# Nanobody substitutions against an Aquisalimonas LysR-family regulator

The target was a LysR-family regulatory helix-turn-helix protein from Aquisalimonas, possibly one domain of it.

Target sequence: MTSLAHPQQGQPTPLPARLPNMQALRAFEAAARSGSFTRAAEELYLTQSAVTYQIRNLEDYLGTSLFQRLHRGIRLTNAGRAVYNDISRGLALIGESLTSVSGAPGATRAISRRMEDAPDPPSA

Starting nanobody, numbered sequentially along the chain: QVQLVESGGGLVQAGGSLRLSCAASGYSFVISAMGWFRQAPGKEREGVAAMRWRDGSTLYADSVKGRFTISRDKGKNTVYLQMDSLKPEDTATYYCAALVITASFRGTVHWGQGTQVTVSS

Modelled complex:
Amino acid sequence: MTSLAHPQQGQPTPLPARLPNMQALRAFEAAARSGSFTRAAEELYLTQSAVTYQIRNLEDYLGTSLFQRLHRGIRLTNAGRAVYNDISRGLALIGESLTSVSGAPGATRAISRRMEDAPDPPSA
Amino acid sequence: QVQLVESGGGLVQAGGSLRLSCAASGYSFVISAMGWFRQAPGKEREGVAAMRWRDGSTLYADSVKGRFTISRDKGKNTVYLQMDSLKPEDTATYYCAALVITASFRGTVHWGQGTQVTVSS
């Protein structure tokens, strides 16, 4: 019988004090969303080898693989799926924050105009 | 993936009130703005009210100022349109729209399917 109050059992390992660089997180997100290291590289203005390097750095940091190879392309592992939404949302939050401080007076009017000019919704 | 679901439309007598709701659901996005648009048959879509999500600032079409109020519940990613003193001219399909920011730092606009508001004289 294992002892009661095994606080380490089932507990996640704390992350190292250092964080991965932003480019590693961006490479992961772009590759996951597009299903392709090549497309991620194009989007990020990097070479495919630079994308691969960034993703390997992130996987080394986490101690697990985030992608598996398919016949054509890639897809997330269980670990990759477990972090994708939070990483993606975190990057989106950073992006919205940076955009918000670059806004001029009348930002709400500009946003309303952008929504008005968007393509019509598909008919149901 | 962002989905917008409107509710609250219906038939109402002139002078009456309706409250529209629109909930945004999904993952991997941050709302930058939400708003309401309407389109009557034979007319172009027009903006009714919009709200910047970060600070809650609002913008209204002149034709609805003082009668319509946009509000939100940030915790539910939901925007509302309180429509008071309704006129037959307010009859239209009302659409919710959201401008969201994704991980690519791009803004995209998403639309609901629309809800009908009919104001009888």

All structures and binding outcomes were computed, not measured, and reflect how a structure prediction model judged the interface.

## CDR1 and the binder's other loops

Trial 1 changed Phe29 to Thr and Ser32 to Ile. The Phe29 backbone had hydrogen-bonded to target Arg89, while Ser32 grazed target Glu96 and Ile111. The pair was predicted to destabilize the complex, and the starting design remained the baseline. No reliable pose emerged to show why.

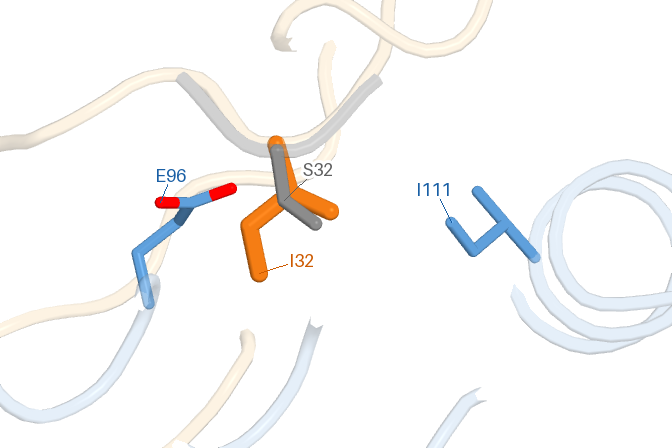
Ser32 to Ile near target Glu96 and Ile111, with the old side chain gray, the new one orange and target residues blue. In every panel, a dashed line is a polar contact in that particular model; the text counts only contacts that most of the models share.

Trial 2 combined Phe29 to Thr with Gly107 to Pro in CDR3, where the glycine backbone had hydrogen-bonded to target Arg114. Predicted binding was essentially unchanged, and the baseline stayed. Thr29 lay against target Asn85 and Arg89 and hydrogen-bonded to Ser88. Pro107 lacked the glycine's bond but met target Thr99 and Arg114, so gains and losses may have balanced.

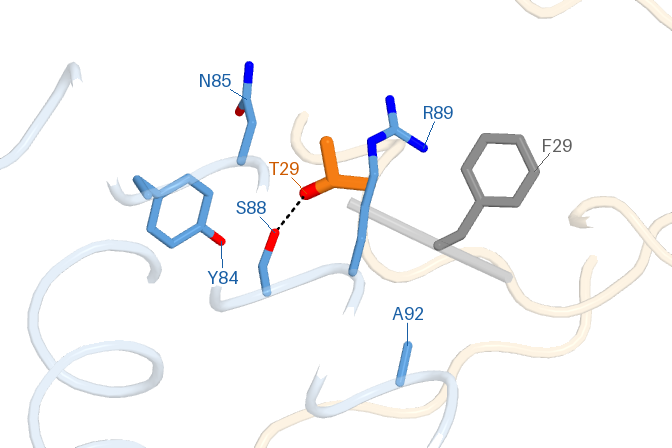
Phe29 to Thr beside target Tyr84, Asn85, Ser88, Arg89 and Ala92.

Trial 3 changed Tyr27 to Leu in CDR1 and Phe105 to Met in CDR3. Tyr27 had only brushed target Asn85, whereas Phe105 rested on target Leu91, Ile94 and Gly95. By the model, the variant was about as likely to bind, and it was not kept. Both new residues retained the old contacts, suggesting that a flexible hydrophobic side chain could replace the ring at 105.

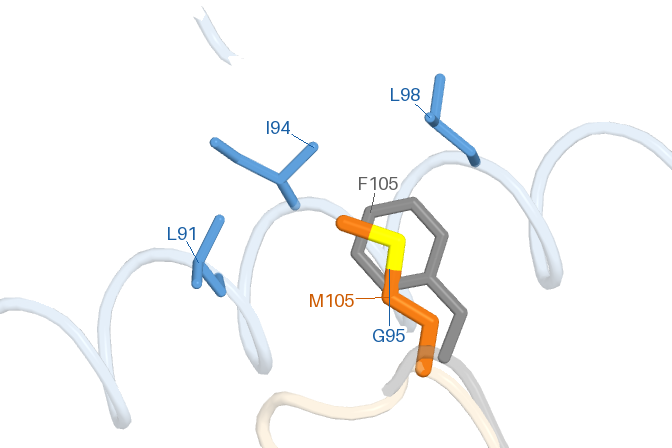
Phe105 to Met with target Leu91, Ile94, Gly95 and Leu98.

## Small side chains at the interface

Trial 4 introduced Ala50 to Met in CDR2 and Ala98 to Tyr in CDR3. Both alanines had lightly touched target Met115, and Ala50 also bordered target Thr108 and Ser112. The substitutions were predicted to destabilize the complex and were dropped. The model could not place the variant reliably, perhaps because one or both larger residues lacked room.

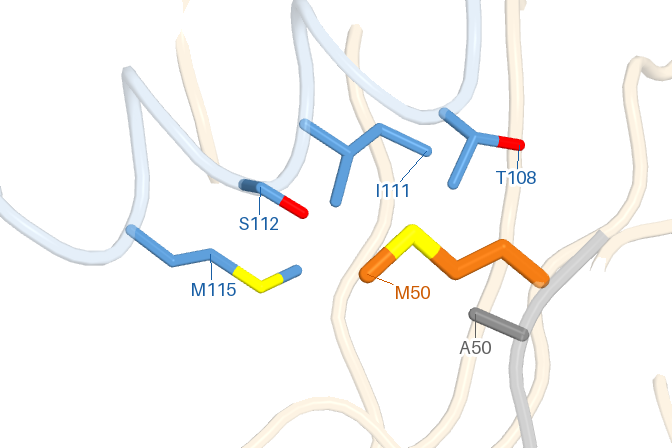
Ala50 to Met near target Thr108, Ile111, Ser112 and Met115.

Trial 5 paired Ser32 to Thr, near target Glu96 and Ile111, with Ala103 to Gly. Ala103, in CDR3, had sat against target Glu29, Ser88 and Leu91. The model rated this variant far less likely to bind, leaving the baseline in place. Its pose was uncertain. Glycine removes a packing methyl group and loosens the backbone, but Thr32 could also have been responsible.

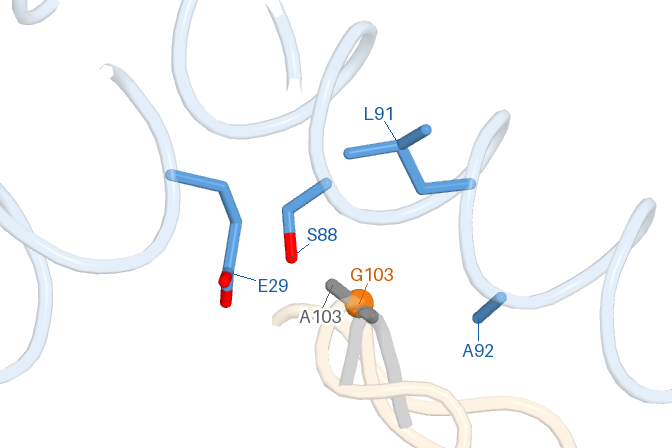
Ala103 to Gly among target Glu29, Ser88, Leu91 and Ala92.

## The target helix around Ala92 and the CDR2 edge

Trial 6 changed Thr102 to Trp and Phe105 to Trp in CDR3. Thr102 had skimmed target Ala92, and Phe105 covered target Leu91, Ile94 and Gly95. Together they were predicted to stabilize the complex, and the variant became the baseline. Trp105 kept target Ile94 and Gly95, reached Leu98 and hydrogen-bonded to the Leu91 backbone, while Trp102 remained peripheral. An indole offers a broad nonpolar face and a hydrogen-bond donor, which plausibly suited this patch, although neither substitution was tested alone.

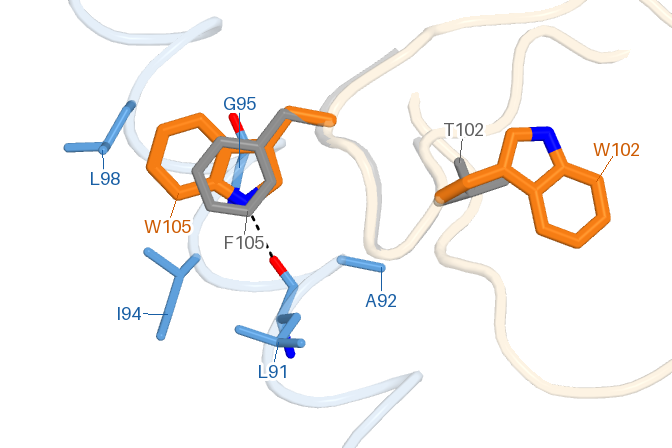
Phe105 to Trp and Thr102 to Trp with target Leu91, Ala92, Ile94, Gly95 and Leu98.

Trial 7 applied Phe29 to Thr and Ser32 to Ile to the new baseline. Here Phe29 only grazed target Arg89 and Ala92, and Ser32 remained near target Glu96 and Ile111. The variant was again less likely to bind, by the model, and was discarded. Thr29 made a backbone hydrogen bond to target Arg89 and Ile32 contacted target Ile111, while binder Arg54 lost target Ser97. These contacts did not explain the decline, though Thr29's tolerance in trial 2 cast suspicion on Ile32.

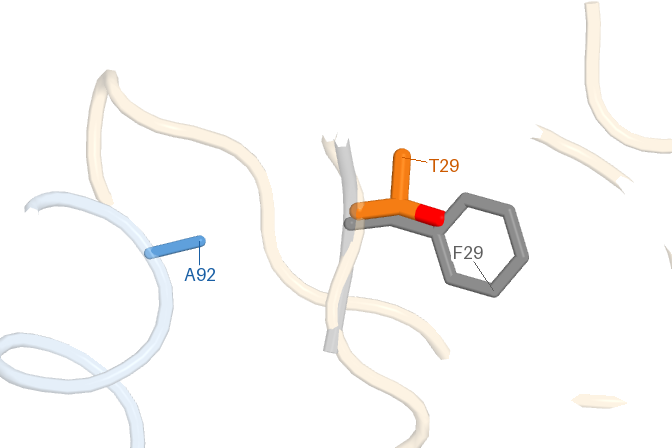
Phe29 to Thr near target Ala92.

Trial 8 changed Ser28 to Ile in CDR1 and Leu59 to Tyr in CDR2. Ser28 had loosely bordered target Tyr84, Asn85, Ser88 and Ala92, and Leu59 leaned on target Arg109. This pair was predicted to stabilize the complex and was carried forward. Ile28 settled against target Asn85 and Ser88, and Tyr59 spanned target Thr108, Arg109 and Ser112. Binder Tyr27 gained contact with target Asn85 and hydrogen bonds to Asp86 and Arg89, although binder Gly107 lost its bond to target Arg114. Fuller coverage of both regions probably outweighed that loss.

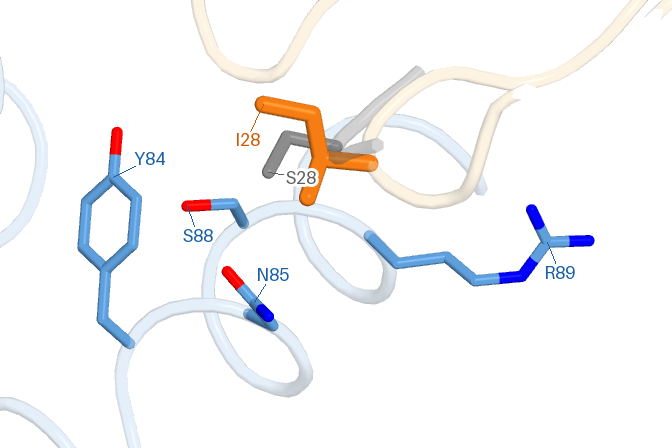
Ser28 to Ile beside target Tyr84, Asn85, Ser88 and Arg89.

Trial 9 combined Phe29 to Thr with Val30 to Gly. The Phe29 backbone had bonded to target Arg89, and Val30 nestled against target Ala92, Leu93 and Glu96. A large destabilization was predicted, so the baseline stood. No dependable pose was found, but losing valine's hydrophobic contact was a plausible cause.

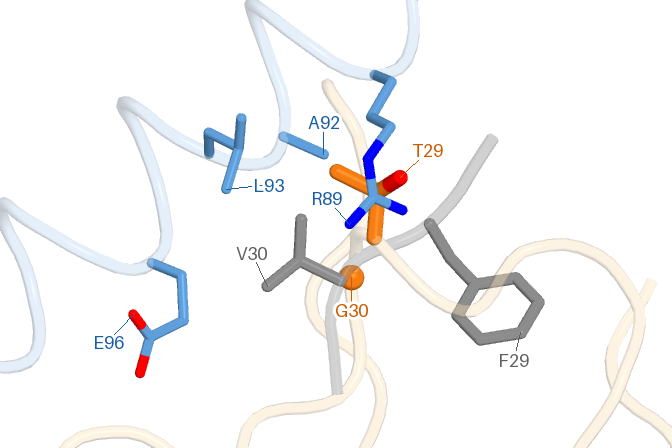
Val30 to Gly and Phe29 to Thr, laid onto the earlier design's pose, with target Arg89, Ala92, Leu93 and Glu96.

## The Ile111 to Met115 surface and flanking contacts

Trial 10 changed Ala33 to Val in CDR1 and Leu99 to Glu in CDR3. Both old residues had contacted target Ile111, and Leu99 also reached target Arg114 and Met115. The model judged the variant less likely to bind, and it was set aside. Val33 shifted to target Met115, while Glu99 formed a salt bridge with target Arg114 but left Ile111 and Met115. Binder Tyr27 also lost its contacts. The charge pair apparently could not offset these losses.

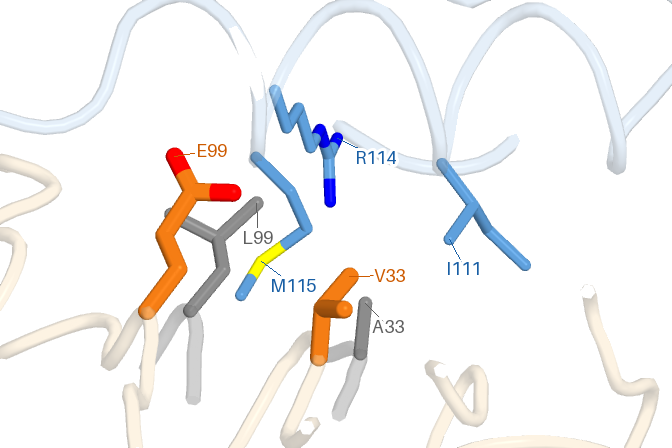
Leu99 to Glu and Ala33 to Val with target Ile111, Arg114 and Met115.

Trial 11 paired Phe29 to Gln with Thr58 to Tyr in CDR2. Phe29 had supplied its backbone bond to target Arg89, and Thr58 lay just within reach of target Thr108. The pair was predicted to destabilize the complex greatly and was not adopted. The pose was unresolved, and the old contacts offered no clear explanation.

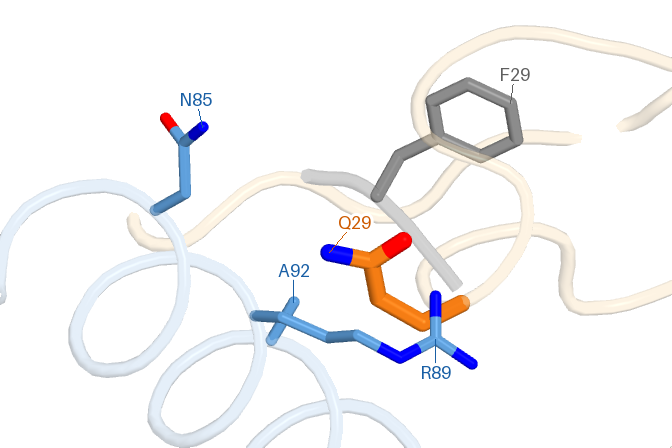
Phe29 to Gln, laid onto the earlier design's pose, near target Asn85, Arg89 and Ala92.

Trial 12 made Ala33 to Ser, against target Ile111, and the reversion Trp102 to Thr, at the edge of target Ala92. Binding became less likely, by the model, and the baseline was retained. Both positions kept their contacts, but binder Tyr27 lost its own. A hydroxyl may have suited target Ile111 poorly, or Trp102 may have helped indirectly.

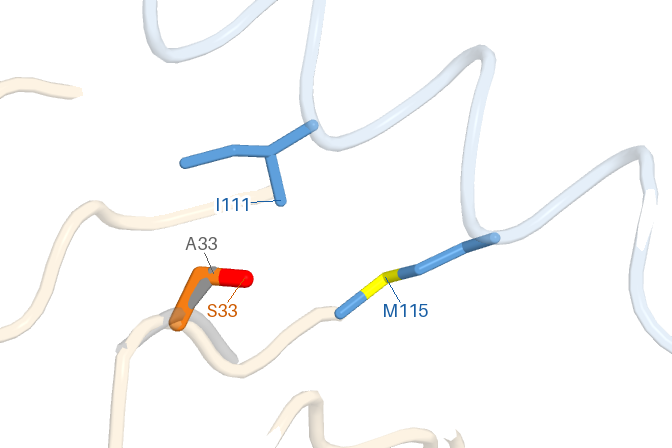
Ala33 to Ser beside target Ile111 and Met115.

## Contacts around target Glu96 and Arg109

Trial 13 changed Ser32 to Asp and Tyr59 to Ser. Ser32 now rested on target Glu96, and Tyr59 covered target Thr108, Arg109 and Ser112. The variant was far less likely to bind, by the model, and was dropped. It had no trustworthy pose, but repulsion between Asp32 and target Glu96 and loss of the tyrosine ring were both plausible causes.

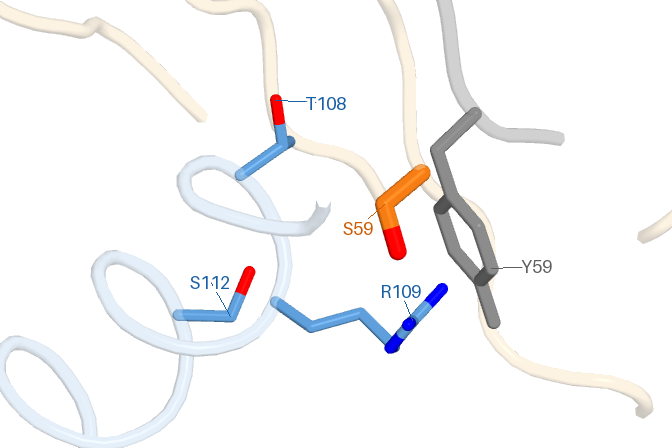
Tyr59 to Ser with target Thr108, Arg109 and Ser112.

Trial 14 introduced Val30 to Leu and Ser32 to His. Both old residues had touched target Glu96, with Val30 also meeting Ala92 and Leu93. Severe destabilization was predicted, and the baseline held. The model settled on no pose, possibly because the larger side chains crowded the helix.

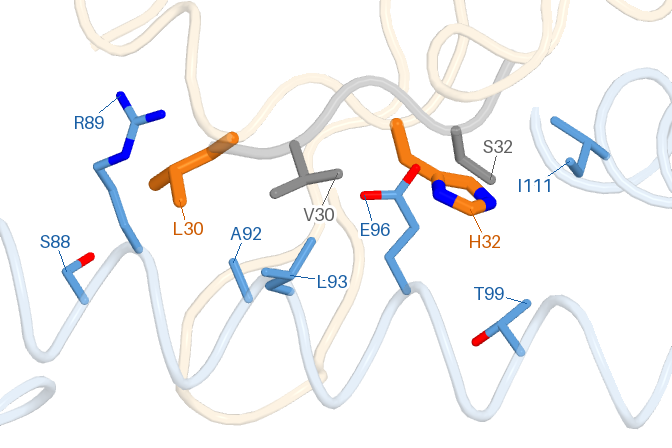
Val30 to Leu and Ser32 to His near target Ser88, Arg89, Ala92, Leu93, Glu96, Thr99 and Ile111.

Trial 15 combined Arg54 to Asp in CDR2 with Ala103 to Trp. Arg54 had formed a salt bridge with target Glu96, touched Ser97 and hydrogen-bonded to Ser100. Ala103 had fitted against target Glu29, Ser88 and Leu91. The model found this variant much less likely to bind, and it was not kept. Its placement was unreliable. Charge reversal beside target Glu96, excess bulk at 103 or both could have been responsible.

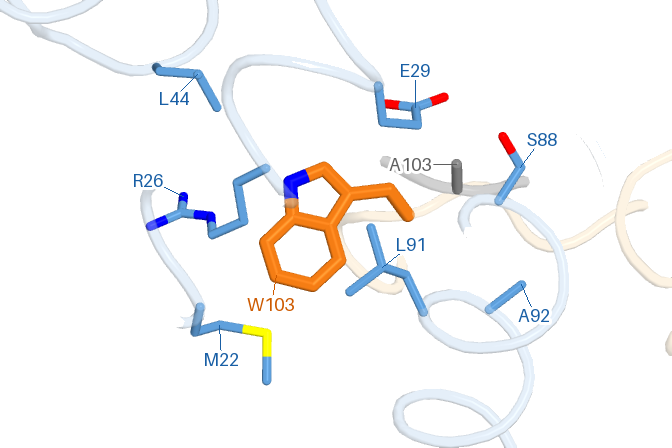
Ala103 to Trp among target Met22, Arg26, Glu29, Leu44, Ser88, Leu91 and Ala92.

## The resulting design and the target's preferences

The best design came from trial 8 and carried Ser28 to Ile, Leu59 to Tyr, Thr102 to Trp and Phe105 to Trp. By the model, it was far more likely to bind than the starting nanobody, with a moderately confident interface.

Its sequence: QVQLVESGGGLVQAGGSLRLSCAASGYIFVISAMGWFRQAPGKEREGVAAMRWRDGSTYYADSVKGRFTISRDKGKNTVYLQMDSLKPEDTATYYCAALVIWASWRGTVHWGQGTQVTVSS

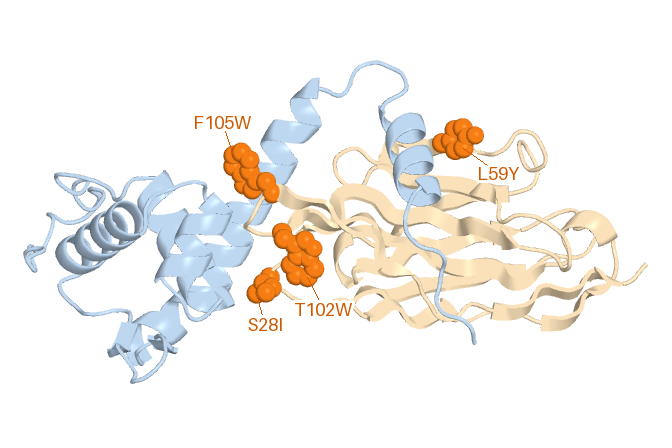
The whole final complex, with the target pale blue, the binder pale orange and side chains that differ from the start as orange spheres.

Because substitutions came in pairs, preferences at single positions remained inferences. Along target Asn85 to Leu98, the predictions favored hydrogen bonding from binder Tyr27, branched hydrophobic residues at Ile28 and Val30, and a large aromatic at Trp105, accompanied by Trp102. They favored a positive partner, Arg54, for target Glu96. On target Thr108 to Met115, they favored aromatic Tyr59 and nonpolar Ala33 and Leu99. Binder framework residues Phe37, Arg45, Tyr95 and Trp111 covered target Met115 to Pro121, including a salt bridge from Arg45 to Asp120, but were never varied.

The predictions also favored keeping binder Ser32, Ala50, Ala98 and Ala103 small. They argued against acidic residues facing target Glu96, glycine at binder positions 30 or 103, and trading the hydrophobic contacts of binder Leu99 for a salt bridge.